# Reading a nanobody interface, mutation by mutation

The target is a DUF4314 domain-containing protein from Ruminococcus flavefaciens: MQFPNERQLQALRERYPVGTRIRLIRMADDIAPVPPGTTGTVAIIDDAGNIHMKWDNGRSLALIEGADEFEVISGG

The starting binder is a nanobody (VHH): EVQLVESGGGLVQPGGSLRLSCAASGRASNIYLMGWYRQAPGKGRELVAGINVANGRPGYADSVKGRFTISRDNAKNTLYLQMNSLRPEDTAVYYCAFLEVLSSRDSIELNYYWGQGTLVTVSS

Here is the predicted structure of the unmutated complex.
Amino acid sequence: MQFPNERQLQALRERYPVGTRIRLIRMADDIAPVPPGTTGTVAIIDDAGNIHMKWDNGRSLALIEGADEFEVISGG
Amino acid sequence: EVQLVESGGGLVQPGGSLRLSCAASGRASNIYLMGWYRQAPGKGRELVAGINVANGRPGYADSVKGRFTISRDNAKNTLYLQMNSLRPEDTAVYYCAFLEVLSSRDSIELNYYWGQGTLVTVSS
């Protein structure tokens, strides 16, 4: 797995700024995934490119672009 | 709280190898990333290798991929960085870092634990 470089990380933060509303389509983590269809709000993106979420159901599991499937929603 | 102590730095010729160790003690409830950063003189601190605790997978910066290997010994509570094929541009202070994720009802905050650093010098 390759970490995003500085340019890629900046682009990721511009694409998903804090407060972006997200709907989960599919999470690759099999252990305790957030259910498909769950909505949440982007809280912070760390140096490794993990998108930390405040999910509306109270979960906080992070998203990884390119591994997890999700969509930006409006009017969240 | 977590305390991190690095060791294994030193002077090595180009093409050589070093293994860094990071001894961890104390407790934290939600460590998400265990990693190694480095800072060369006059430059910013960069993440070079890390283990994503959620899935156990290692990650690397492009500049070290294929040359560095991160690993973890849970019995010794120790994080390792094996550095092979070292180059002069790898010269830096290397820091062990653990990223704790603090989730509350209103926010998510990132809390980093840092070691004091260990110097790696690659020079002929």

Residues are numbered sequentially along each chain, without an antibody numbering scheme. The target's site combines strand residues, including Ile44, Asp46, Asn50, His52 and Lys54, with loop residues such as Met1, Phe3 and Asp47. The binder meets it with both CDR loops and framework. None of these binders has been made or assayed, so every structure and outcome is a computed prediction.

Each design mutates the binder that is best so far and is compared with it.

## 1. Gly59Ala + Ser104Arg

This pair ranks worse than the starting design. In CDR2, Ala59 rests against the target's Met1 and Phe3, which glycine only grazed. In CDR3, Arg104 keeps serine's backbone hydrogen bond to the target's Lys54. The contacts do not explain the decline, and either mutation could be responsible.

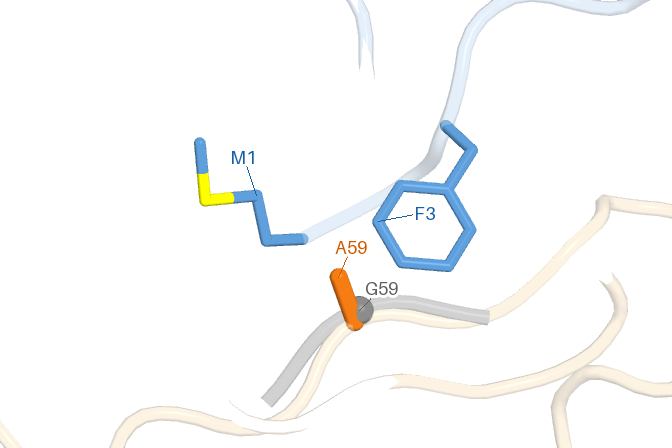
Gly59Ala beside the target's Met1 and Phe3, with the old side chain gray, the new one orange and target residues blue. In every panel, a dashed line is a polar contact in that particular model; only those that persist from model to model count as bonds in the text.

## 2. Tyr32Leu

The calculation strongly disfavors Tyr32Leu. The CDR1 tyrosine lies against the target's Asn50, His52 and Ala62, whereas the leucine variant cannot be placed reliably. A flat ring probably covers this patch better than a shorter, branched side chain.

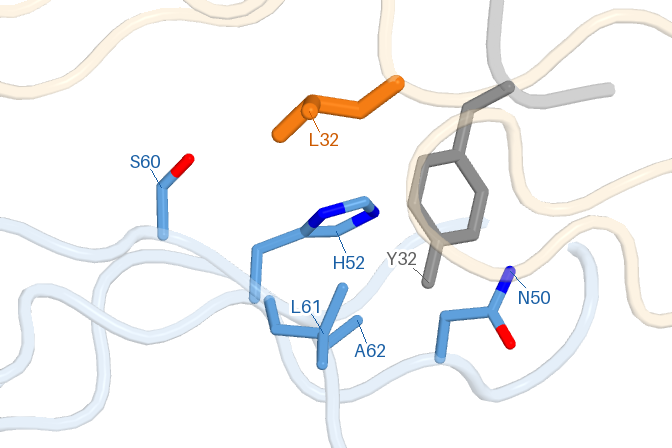
Tyr32Leu with the target's Asn50, His52 and Ala62.

## 3. Gly59Tyr + Tyr112His

Together these rank far worse, and the binding mode becomes uncertain. A large ring replaces the glycine near the target's Met1 and Phe3, while CDR3 gives up the tyrosine that hydrogen-bonds to the target's Asp47. Histidine may be too short to make that bond, but the two effects are mixed here.

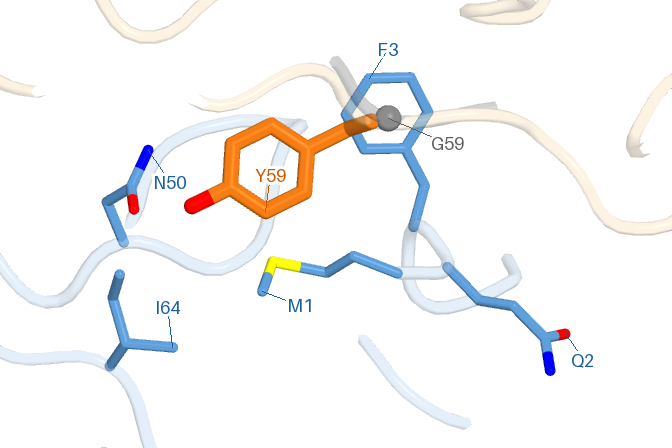
Gly59Tyr near the target's Met1, Gln2 and Phe3.

## 4. Gly59Leu

Leucine at this position ranks worse, with no dependable model of the complex. The neighboring binder residue, Tyr60, makes backbone hydrogen bonds with the target's Met1 and Phe3. Glycine's small size and flexibility may be what lets the backbones come so close.

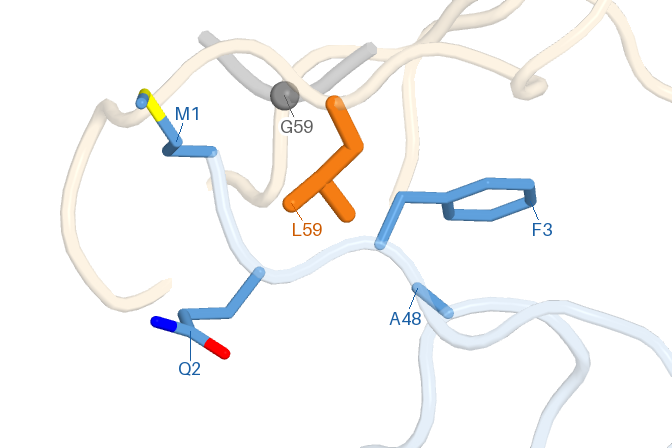
Gly59Leu near the target's Met1, Phe3 and Ala48.

## 5. Leu99Lys

Leu99Lys is disfavored. The CDR3 leucine sits against the target's Asp46, so a positive charge might seem a natural partner, yet the variant finds no convincing placement. Nonpolar packing may matter more here than charge pairing.

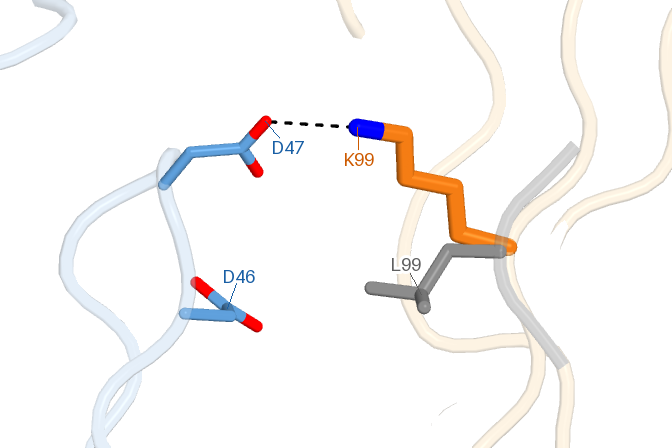
Leu99Lys beside the target's Asp46 and Asp47.

## 6. Gly59Tyr

On its own, Gly59Tyr ranks far worse. Glycine's light touch on the target's Met1 and Phe3 gives way to an unresolved binding mode. This mutation is therefore enough to account for design 3, and the series suggests little room for a side chain here.

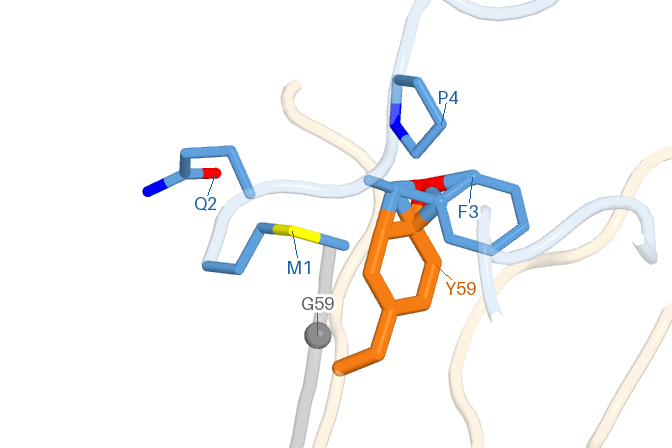
Gly59Tyr with the target's Met1, Gln2, Phe3 and Pro4.

## 7. Tyr32Phe + Ser107Thr

The calculation favors this pair, which becomes the best design so far. Phe32 covers the target's Asn50, His52 and Ala62 just as tyrosine did, so the hydroxyl appears dispensable. In CDR3, Thr107 only brushes the target's Lys54, like the serine before it. These unchanged contacts do not reveal which mutation helps, and both are carried forward.

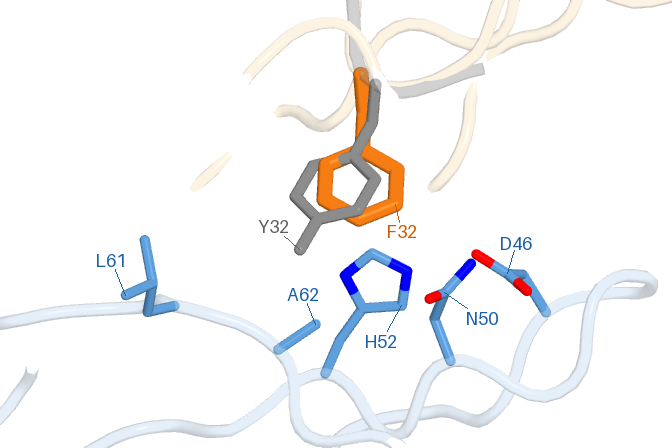
Tyr32Phe against the target's Asn50, His52 and Ala62.

## 8. Leu33Phe + Leu110Pro

This design ranks much worse and has no trustworthy docked arrangement. Leu33 in CDR1 only skims the target's Ala48, while Leu110 in CDR3 nestles against the target's Ile44 and Asp46. Phenylalanine could crowd the first spot, and proline could remove packing and bend the loop at the second.

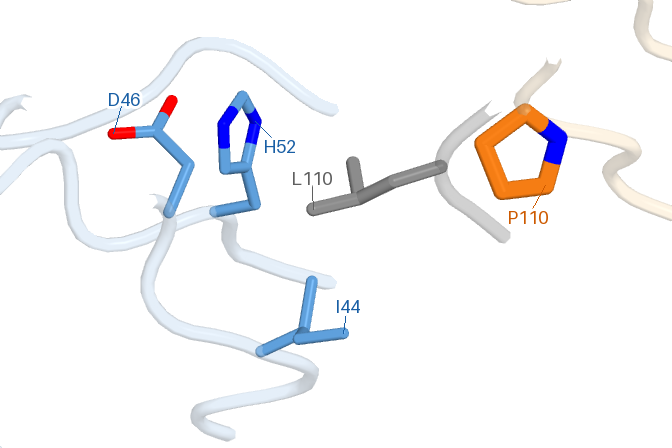
Leu110Pro, laid onto the earlier design's pose, with the target's Ile44, Asp46 and His52.

## 9. Tyr112Asp

Aspartate here is heavily disfavored. In the best design so far, Tyr112 lightly touches the target's Asp46 and Asp47, but Asp112 makes no lasting contact, plausibly because like charges repel.

Other contacts shift too. The binder's Phe32 leaves the target's Asn50 and Ala62 for Asp46. The binder's Leu99 loses that aspartate, and its Leu110 picks up the target's His52.

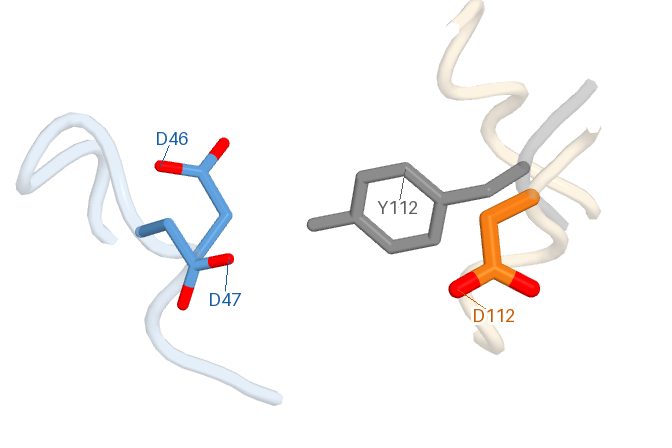
Tyr112Asp near the target's Asp46 and Asp47.

## 10. Leu99Asp

Leu99Asp ranks far worse, leaving the binder's position uncertain. It puts a carboxylate where leucine met the target's Asp46. Since lysine is also disfavored, the position seems to prefer a nonpolar group, with repulsion perhaps adding to aspartate's penalty.

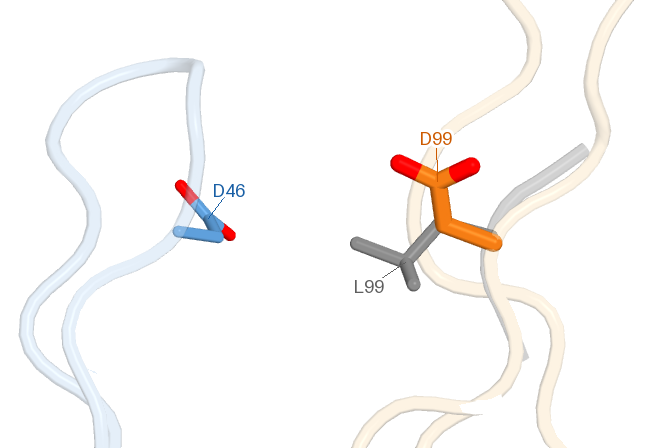
Leu99Asp beside the target's Asp46.

## 11. Met34Lys

Met34Lys ranks better and is kept in the new best design so far. Neither side chain at this CDR1 position touches the target consistently, but the binder's Val101 now packs against the target's His52. The benefit may be indirect, through a change in how CDR3 sits.

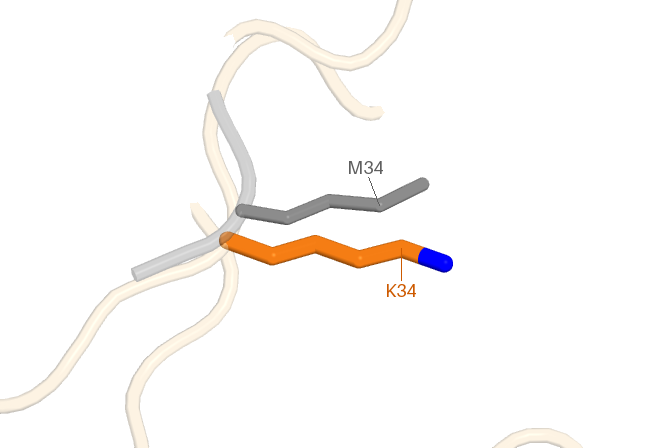
Met34Lys, with no target residue close enough to be drawn.

## 12. Asp106Glu

The ranking is essentially unchanged, and Asp106 stays. This CDR3 aspartate only grazes the target's Lys54, and the longer glutamate makes no persistent contact. That touch probably contributes little.

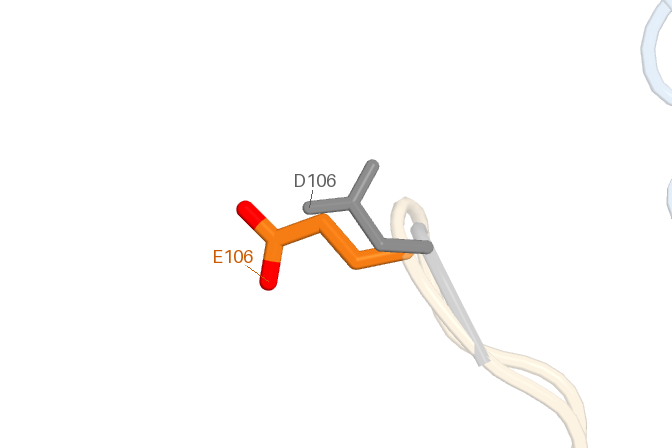
Asp106Glu, with no target residue near enough to show.

## 13. Leu110Ile

This conservative swap ranks worse. Isoleucine meets the same target residues as leucine, Ile44 and Asp46, so the contacts alone give no explanation. Branching closer to the backbone may subtly spoil the fit.

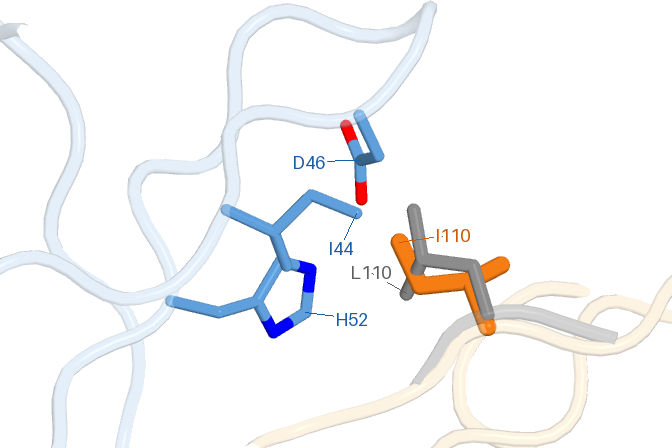
Leu110Ile against the target's Ile44, Asp46 and His52.

## 14. Ser103Leu

The calculation disfavors Ser103Leu by a wide margin. The CDR3 serine hydrogen-bonds to the target's Lys54, whereas leucine has no polar group and merely brushes the target's Ser60. The binder's Arg105 gains a backbone hydrogen bond to that lysine, but its Val101 and Ile108 lose the target's His52 and Ile44, respectively. The larger side chain seems to displace the loop.

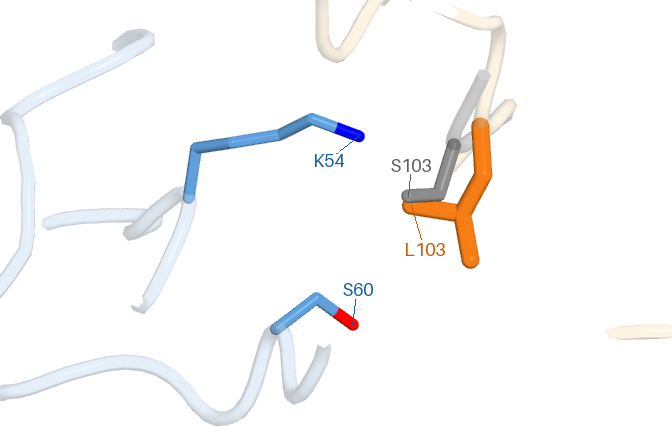
Ser103Leu with the target's Lys54 and Ser60.

## 15. Asp106Tyr + Tyr112Trp

These two rank far worse, and no reliable complex emerges. Asp106 has only marginal contact with the target's Lys54, while Tyr112 hydrogen-bonds to the target's Asp47 in the best design so far. Losing that hydroxyl is a plausible cause, though added bulk at either position could also matter.

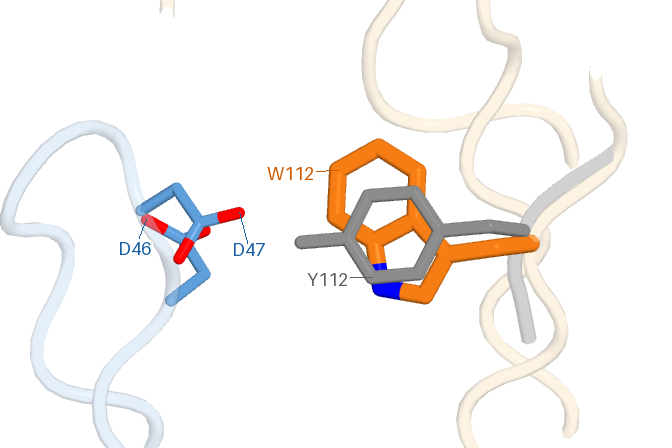
Tyr112Trp, laid onto the earlier design's pose, with the target's Asp46 and Asp47.

## 16. Arg57Glu + Asp106Arg

The double charge reversal is strongly disfavored. Arg57 in CDR2 hydrogen-bonds to the backbone of the target's Asp29, while Glu57 holds no contact. Arg106 still just skims the target's Lys54, now with a like charge. The binder's Val101 and Ile108 again lose the target's His52 and Ile44. Either reversal could be unsettling the interface.

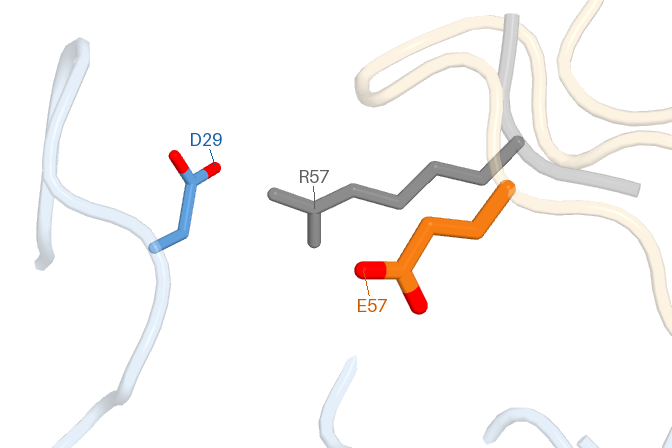
Arg57Glu near the target's Asp29.

## 17. Phe32Tyr + Ser103Asp

This combination ranks much worse. Tyr32 keeps phenylalanine's contacts with the target's Asn50 and His52. Asp103 replaces serine's hydrogen bond with a salt bridge to the target's Lys54 and adds a hydrogen bond to its Ser60.

However, the binder's Val101 and Ile108 lose the same packing as with Ser103Leu. New polar bonds may not repay a shifted loop, although the restored tyrosine could share the blame.

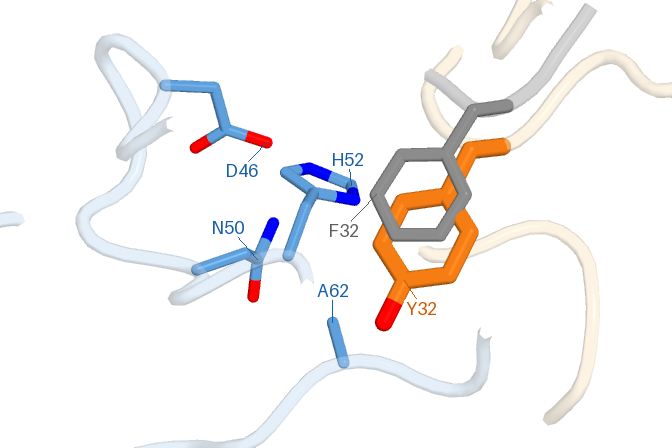
Phe32Tyr with the target's Asn50, His52 and Ala62.

## 18. Asn52Tyr

Asn52Tyr is favored by the calculation and is retained. The binder's CDR2 asparagine has no stable contact, but tyrosine reaches the target's Met1, Phe3 and Asn50 and hydrogen-bonds to the last of these. Its ring suits the nonpolar side chains and its hydroxyl suits the amide, which probably explains the gain.

Nearby, the binder's Asn55 gains a hydrogen bond to the target's Asp29, and its Arg57 settles against the target's Met1. The binder's Leu47 loses contact with the target's Asp47.

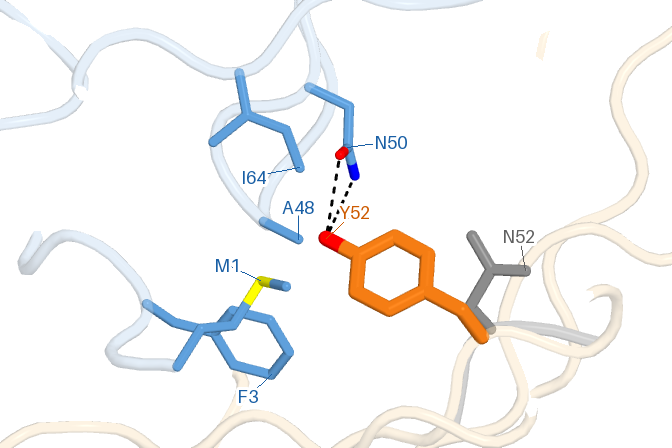
Asn52Tyr with the target's Met1, Phe3 and Asn50.

## What this target wants from a binder

The best design overall carries Tyr32Phe + Met34Lys + Asn52Tyr + Ser107Thr. It ranks far better than the start, and its interface is predicted with confidence.

Its sequence is: EVQLVESGGGLVQPGGSLRLSCAASGRASNIFLKGWYRQAPGKGRELVAGIYVANGRPGYADSVKGRFTISRDNAKNTLYLQMNSLRPEDTAVYYCAFLEVLSSRDTIELNYYWGQGTLVTVSS

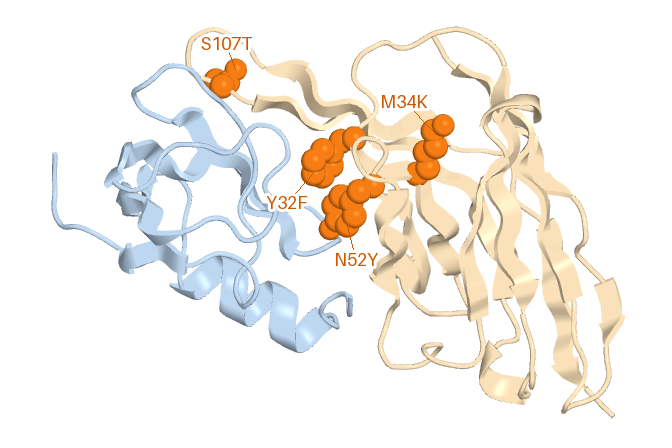
The final complex, with the target pale blue, the binder pale orange and side chains that differ from the start as orange spheres.

The predictions favor aromatic rings at binder position 32, over the target's Asn50 and His52, and at binder position 52, reaching the target's Met1, Phe3 and Asn50. They favor glycine at 59, between the binder's Pro58 and Tyr60, which both make backbone hydrogen bonds to the target's N-terminal segment.

Along the target's strands, they favor nonpolar packing by the binder's Leu99 and Leu110. Its Val101 and Ile108 also pack there, though neither was mutated. The preferred polar contacts come from uncharged binder residues: a small Ser103 for the target's Lys54, and Tyr112, alongside the framework's unmutated Tyr37, for the target's Asp47. Lysine is favored over methionine at binder position 34, apparently indirectly.

In the binder, the calculations argue against bulk at 59 or 103, leucine at 32, either charge at 99, isoleucine at 110 and aspartate at 112. They also suggest caution about any new polar contact that costs CDR3 its packing.